Q: The target is a NIPSNAP protein from Burkholderiales, possibly a single domain of it: MIFELRTYTAEPGRAADFLQLYESMALPLQNKYLGGLVGFYVSEIGPLNQIVHLWRFDSLADREQRRSAMEADPAWQEYRARSKELGALRQQESQILKPTSFSPR

The starting binder is a 118-residue nanobody: EVQLVESGGGVVQPGGSLRLSCAASGFTFSEYAMYWYRQAAGIERELIATILRNGKAMYVDSVKGRFTISRDNSENTMYLQMNSLRAEDTGLYYCARMLRRGSPNYYWGQGTLVTVSS

This is the structural model for those sequences.
């Protein structure tokens, strides 16, 4: 079991725009294909305009298979085009993590 | 018990219009984004429109400009106005809510059939 932590930095004032697009288009597709959303958060204090979300996968191979299926869906390509047009994100980062024995998840 | 009941489906000629309704009960309707899906025969369900809690709408390209999603929180009802209907719009139309926010699982209605034929 592995986790992926994704950290996006939105342009100032654009985080809400991104979140609306995400909930409308991306979240349904990610639920269909990935299924393992642990949490989806925005920065309250600290580095502003950050959007942080955590996903669970059975393995790196599972992640690859699930993401490949999602990325092959024309609806995902449509979301990507709209996200590019919106231009709300300045930076995206991703980490693959392993849980500790005392992780509640 | 969460219930979603679609209505308004029927048979219409190409270029025609239909208005679908989704009556919701068993939950605080205004706190959830709501979704319309459709399913053509032999194909899995596909998302076609979303309406967020604040009324903001999103459409996939195949229906954008022809369909309008709306909600009436006082009546616990979501609508889909479908104009300029085409043969490829034929299918079962479902309203949906996530089991809880961010959940991979959904509550579904039973669907309403839309048939577009000449």
């Amino acid at each position: 079991m592995i986790f992926e932590l994704r950290t996006y930095t939105a342009e100032p004032g654009r985080a809400a725009d991104f979140l609306q697009l995400y909930e409308s288009m991306a979240l349904p597709l990610q639920n269909k294909y990935l299924g393992g959303l642990v949490g989806f958060y925005v920065s309250e204090i600290g580095p502003l305009n950050q959007i942080v979300h955590l996903w669970r996968f059975d393995s790196l191979a599972d992640r690859e298979q699930r993401r490949s299926a999602m990325e092959a869906d024309p609806a995902w390509q449509e979301y990507r085009a709209r996200s590019k047009e919106l231009g709300a994100l300045r930076q995206q980062e991703s980490q693959i993590l392993k849980p500790t024995s005392f992780s509640p998840r | 018990e969460v219930q979603l009941v679609e209505s308004g489906g029927g048979v219409v000629q190409p270029g025609g219009s239909l208005r679908l309704s989704c009556a919701a009960s068993g939950f605080t309707f205004s706190e959830y984004a709501m979704y319309w899906y459709r399913q053509a025969a032999g194909i899995e369900r596909e998302l076609i429109a979303t309406i967020l809690r604040n009324g903001k709408a999103m459409y996939v390209d195949s229906v954008k400009g022809r369909f309008t999603i709306s909600r009436d929180n006082s009546e616990n009802t979501m609508y889909l106005q479908m104009n300029s209907l085409r043969a490829e719009d034929t299918g079962l139309y479902y309203c949906a809510r996530m089991l809880r926010r961010g959940s991979p699982n959904y509550y579904w209605g039973q669907g309403t059939l839309v048939t577009v034929s000449s």

Where do they meet?

A: The site is mostly helical, running from target Q20 to L37 and taking in E78 and R82. Nonpolar M25, L27 and P28 lie among polar Q20, E23, S24, N31 and K32. All three of the binder's CDR loops and part of its framework make contact. Numbering is sequential along each chain, with no antibody scheme. Every structure and outcome here is computed, not measured.

Q: Binder N105, in CDR3, has no lasting contact with the target. Would N105->D disrupt binding?

A: Yes, predicted binding is badly disrupted compared with the starting design. The aspartate finds no steady partner either, so the contacts don't explain the loss. The added negative charge may be unfavorable in this loop.

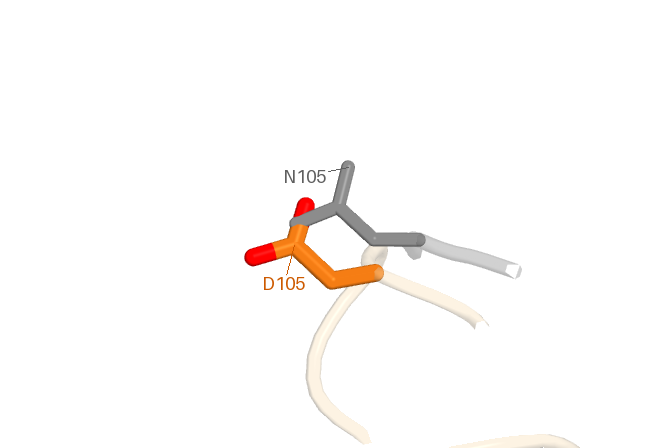
N105->D, with the old side chain gray and the new one orange; target residues, blue in close-ups, are too distant to appear here. Dashes in these pictures mark polar contacts in a single prediction; the text counts only contacts that most of the models share.

Q: Binder L52, in CDR2, rests against target Q20 and E23. Tell me if L52->K compromises binding.

A: Yes, severely, according to the prediction. The binder gets no reliable placement on the target. Lysine could in principle pair with E23, but leucine's fit against the carbon atoms of those side chains may matter more.

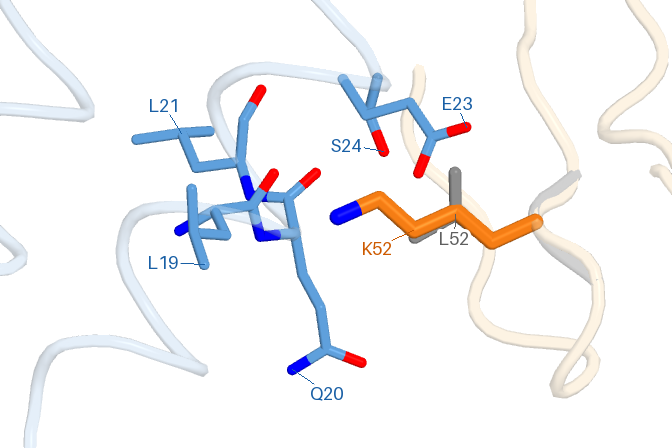
L52->K overlaid on the earlier pose, near target Q20, E23 and S24.

Q: Say what L52->R, replacing that same leucine beside target Q20 and E23, does to the interaction.

A: It greatly loosens the modelled interaction, leaving no trustworthy arrangement to inspect. As with lysine, a long, positive side chain seems a poor substitute, despite the acidic neighbor.

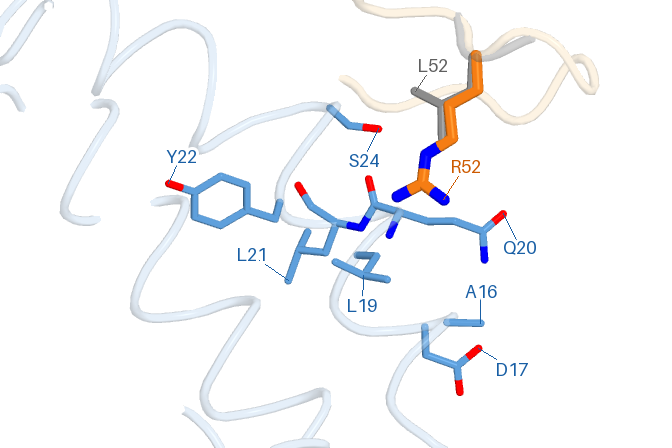
L52->R overlaid on the earlier pose, with target residues including D17, Q20 and S24.

Q: Binder P104, in CDR3, lies against target G35. I wonder whether P104->S makes this a weaker binder.

A: Yes, it is predicted to be weaker. Serine only grazes target N31, K32 and G35. Proline's ring probably supplies both a contact surface and some stiffness in the loop.

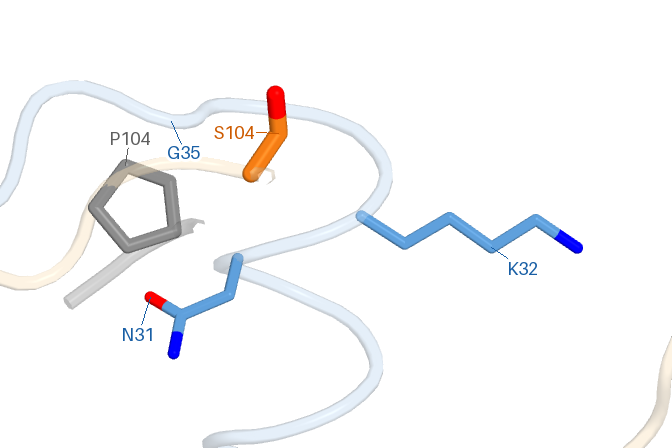
P104->S beside target N31, K32 and G35.

Q: Binder T50, in CDR2, sits against target S24 and hydrogen-bonds to its backbone. Would T50->E be worth keeping?

A: No, predicted binding declines sharply, and the binding geometry becomes uncertain. Glutamate is longer and charged, and cannot donate a hydrogen bond as threonine's hydroxyl can, so it likely fits poorly against that backbone.

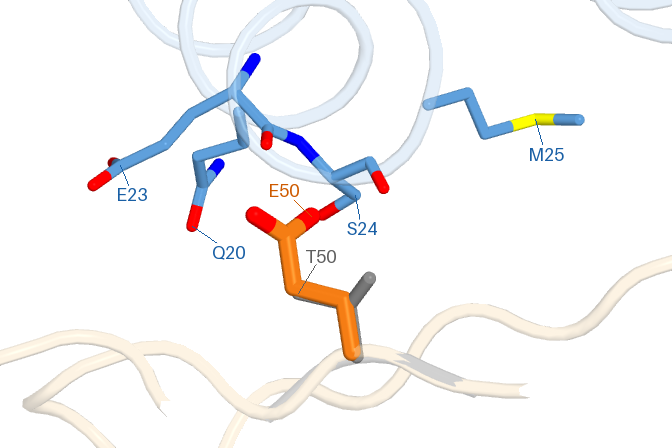
T50->E overlaid on the earlier pose, near target Q20, E23, S24 and M25.

Q: Binder L99, in CDR3, makes no consistent target contact. How is binding affected by L99->P?

A: Very negatively, in the prediction. No dependable complex emerges, and there is no lost side-chain contact to blame. Proline restricts the backbone and removes its amide hydrogen, which may distort CDR3.

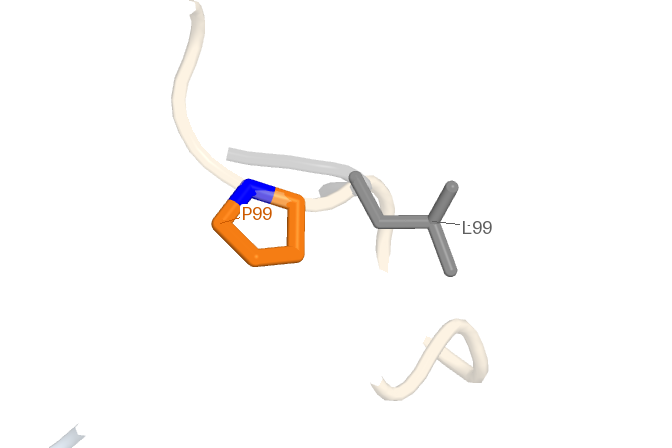
L99->P overlaid on the earlier pose, with no target residue near enough to draw.

Q: Back to binder T50 and its hydrogen bond to the backbone of target S24. Would T50->Q disrupt binding?

A: Yes, a large disruption is predicted, with no convincing placement. Glutamine is neutral, so charge alone cannot account for both results here. The position probably needs a short side chain.

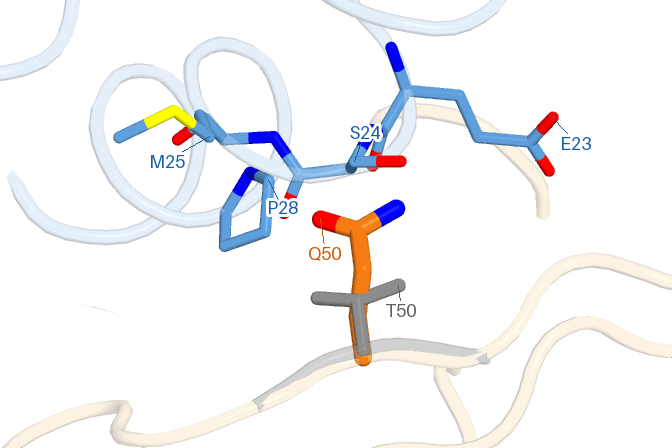
T50->Q overlaid on the earlier pose, near target E23, S24, M25 and P28.

Q: Binder A33, in CDR1, just brushes target E23. Tell me if A33->L compromises binding.

A: Yes, computed binding is heavily compromised, and the new contacts can't be assigned. A light contact need not mean spare room: leucine may crowd the target or the binder's own loops.

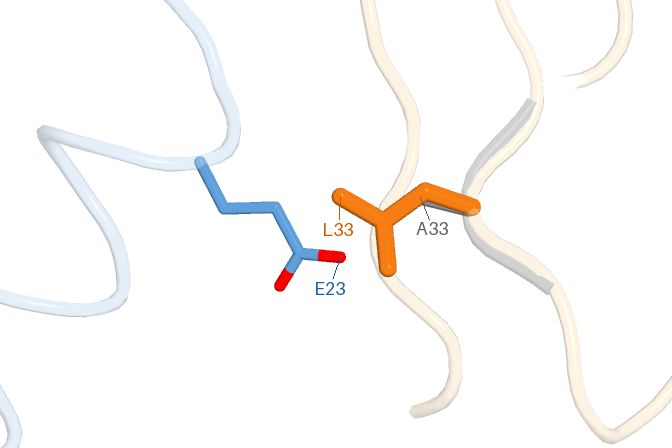
A33->L overlaid on the earlier pose, beside target E23.

Q: Binder Y35, in CDR1, hydrogen-bonds to the backbone of target E23 and leans on P28. Say what Y35->K does to the interaction.

A: It is expected to loosen it drastically. No clear binding mode remains. Tyrosine offers a flat ring for the proline and a hydroxyl for the backbone, and flexible, charged lysine probably cannot do both jobs.

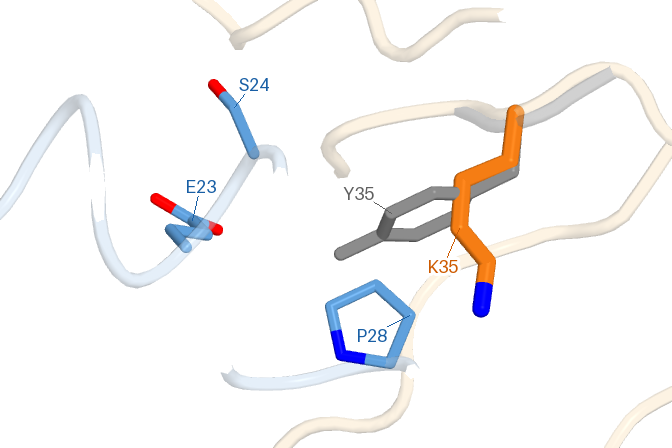
Y35->K overlaid on the earlier pose, near target E23, S24 and P28.

Q: Might L52->G, removing the binder side chain that meets target Q20 and E23, give a weaker binder?

A: Yes, a far weaker one by prediction, with no secure placement. Glycine adds neither charge nor bulk, which suggests that leucine's packing itself matters, though extra loop flexibility could contribute.

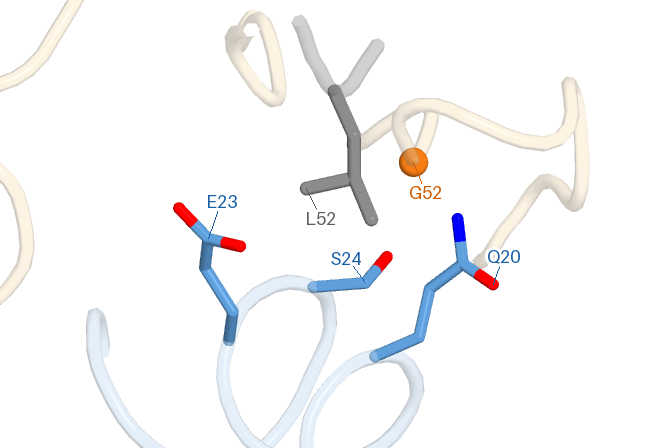
L52->G beside target Q20, E23 and S24.

Q: If L52->H put a ring in that leucine's place against target Q20 and E23, would it be worth keeping?

A: No, modelled binding declines steeply, and the complex is again uncertain. Lysine, arginine, glycine and histidine all lack leucine's branched, nonpolar shape, the likely common cause. The starting design is still the running best.

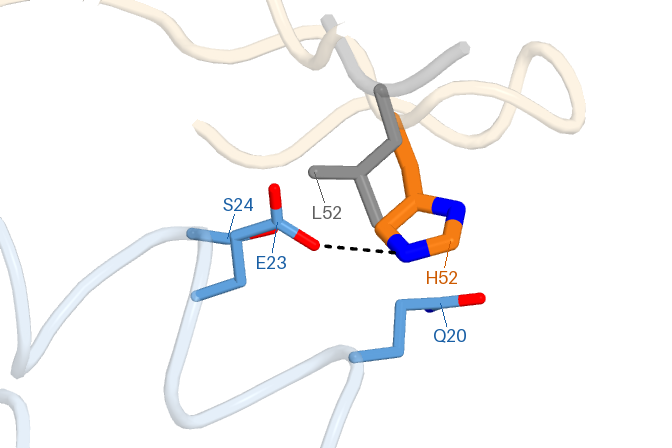
L52->H beside target Q20, E23 and S24.

Q: Binder M98, in CDR3, touches target L27. How is binding affected by M98->L?

A: Positively, the prediction says, and this design becomes the running best. Leucine keeps the L27 contact and also reaches target N31, while binder V60 comes against target E78. A branched, less flexible side chain may seat more neatly on this part of the helix.

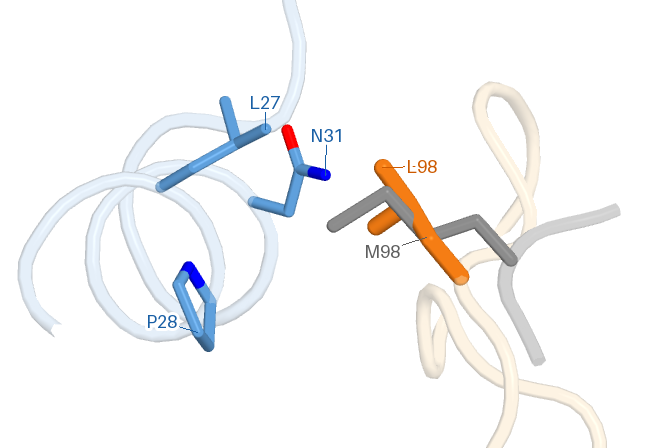
M98->L beside target L27, P28 and N31.

Q: With L98 in place, binder Y106 in CDR3 rests on target P28. Would Y106->I disrupt binding?

A: No, it enhances predicted binding, and the running best now carries both mutations. Isoleucine itself only skims target N31, and the V60 contact is lost. But binder R53 gains a salt bridge to target E23, binder L99 meets target L27, and the backbone of binder N105 hydrogen-bonds to target N31. Removing the bulky ring may let the loops settle closer.

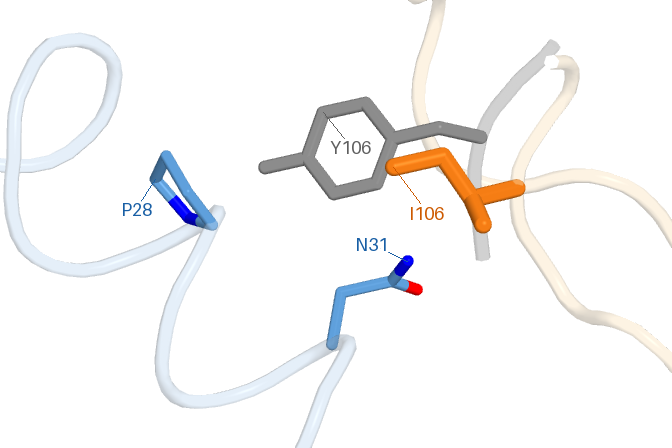
Y106->I beside target P28 and N31.

Q: Binder N105 now nestles against target N31, with hydrogen bonds involving the backbones and side chains of both. Tell me if N105->S compromises binding.

A: Yes, it is predicted to fall far below the running best. Serine still touches N31, but the hydrogen bonds vanish and binder L99 leaves target L27. Asparagine's amide, both donor and acceptor, probably anchors the loop in a way neither serine nor aspartate can.

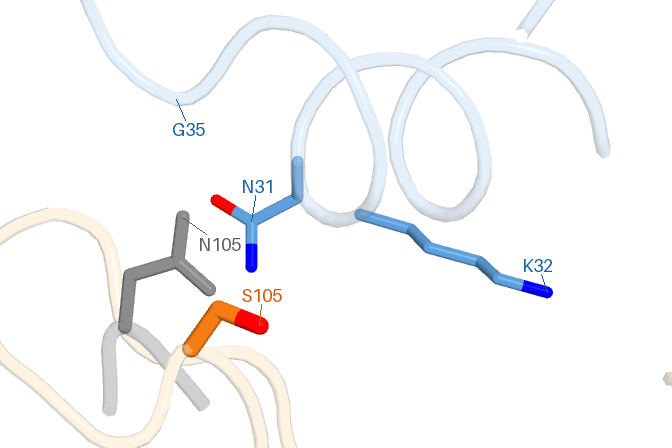
N105->S beside target N31, K32 and G35.

Q: Binder I106 makes only glancing contact with target N31. Say what I106->N does to the interaction.

A: It loosens the computed interaction greatly, and the binder's position becomes unclear. So faint a contact hardly explains that. Isoleucine's nonpolar bulk may support the shape of CDR3, which polar asparagine would do poorly.

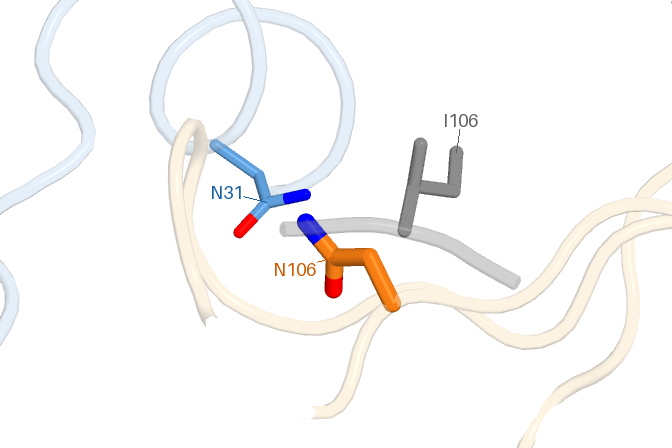
I106->N overlaid on the earlier pose, beside target N31.

Q: I wonder whether I106->V, trimming that isoleucine at the edge of target N31, makes a weaker binder.

A: Yes, weaker in the prediction, though less so than with asparagine. Valine still grazes N31, but binder L99 loses target L27. Among the residues tried, isoleucine seems to have the size and nonpolar character that best position the loop.

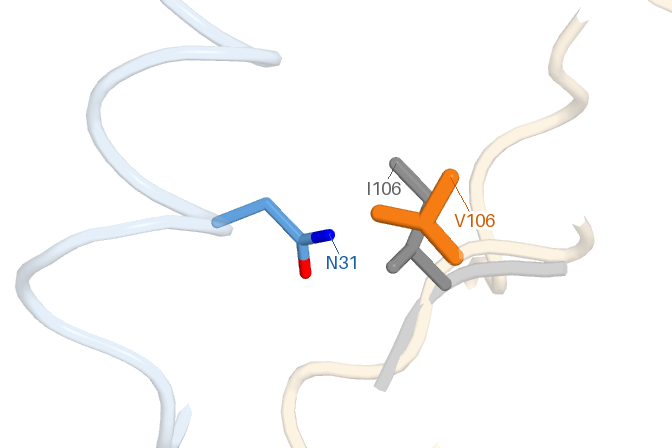
I106->V beside target N31.

Q: Binder M58, in CDR2, lies across target S24 and M25. If M58->V were adopted, would it be worth keeping?

A: No, predicted binding declines. Valine touches the same residues, so the contact partners don't explain it. A short, branched side chain may cover them less fully.

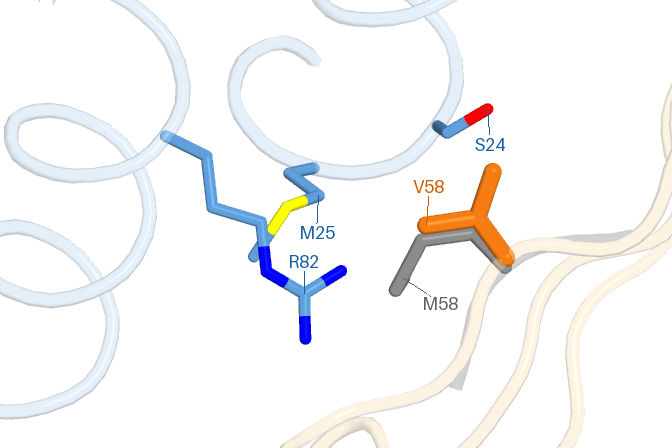
M58->V beside target S24, M25 and R82.

Q: How is binding affected by M58->W, at that same contact with target S24 and M25?

A: It isn't, really: the prediction is about level, so methionine stays. Tryptophan keeps both contacts. Elsewhere, binder Y59 loses its backbone hydrogen bond to target R82, and binder D61 loses its backbone hydrogen bond to target E78 and its salt bridge to R82. The ring's broad surface may offset those losses.

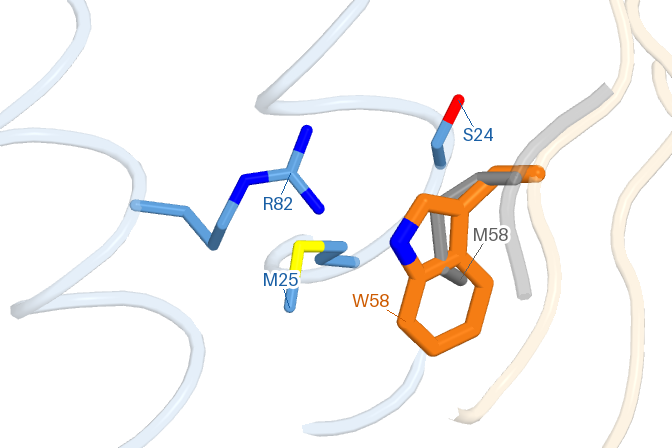
M58->W beside target S24, M25 and R82.

Q: Would M58->Y, replacing the methionine on target S24 and M25, disrupt binding?

A: No, modelled binding looks undisturbed, and the running best is unchanged. Tyrosine touches both residues and also target R82, but the backbone hydrogen bonds from binder Y59 and D61 are lost. Again, a ring appears to trade neighboring polar contacts for packing.

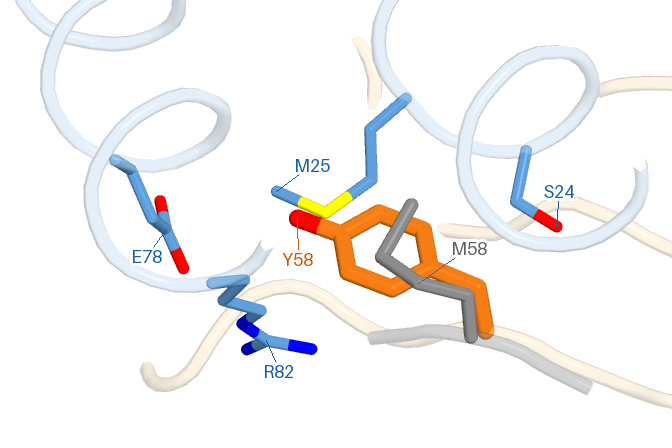
M58->Y beside target S24, M25, E78 and R82.

Q: Which design is best overall?

A: The one carrying M98->L and Y106->I: EVQLVESGGGVVQPGGSLRLSCAASGFTFSEYAMYWYRQAAGIERELIATILRNGKAMYVDSVKGRFTISRDNSENTMYLQMNSLRAEDTGLYYCARLLRRGSPNIYWGQGTLVTVSS

It is predicted to bind better than the starting design, with moderate confidence in its modelled interface.

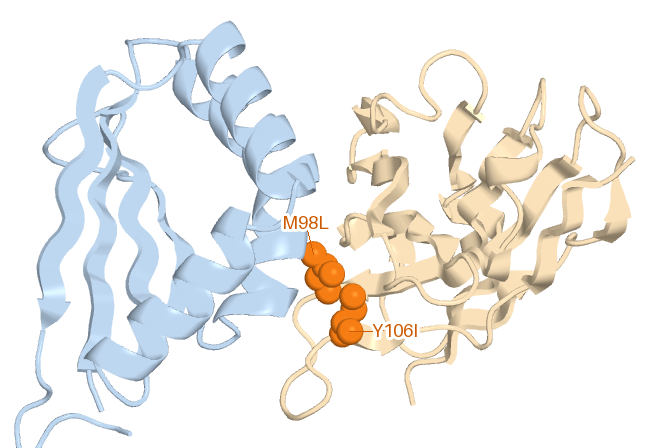
The whole final complex, with the target pale blue, the binder pale orange, and the side chains from M98->L and Y106->I as orange spheres.

Q: What does this target want from a binder?

A: The predictions favor nonpolar cover for target L27 and P28, supplied by binder Y35, L47, L98 and L99. In CDR3 they prefer leucine at 98, proline at 104, asparagine at 105 to hydrogen-bond with target N31, and isoleucine at 106, apparently to position its neighbors.

Against target Q20, E23 and S24, they favor a close fit from the binder: small alanine at 33, tyrosine at 35 and short threonine at 50 to bond with the target backbone, and leucine at 52. Binder position 58 is more tolerant, accepting methionine, tryptophan or tyrosine, though valine does worse. Salt bridges join binder E44, R53 and D61 to target K32, E23 and R82 respectively, but no mutation probes those binder positions directly.

The predictions argue against lysine at 35, longer side chains at 33 or 50, charged or polar residues or glycine at 52, proline at 99, losing the amide at 105, and a smaller or polar residue at 106.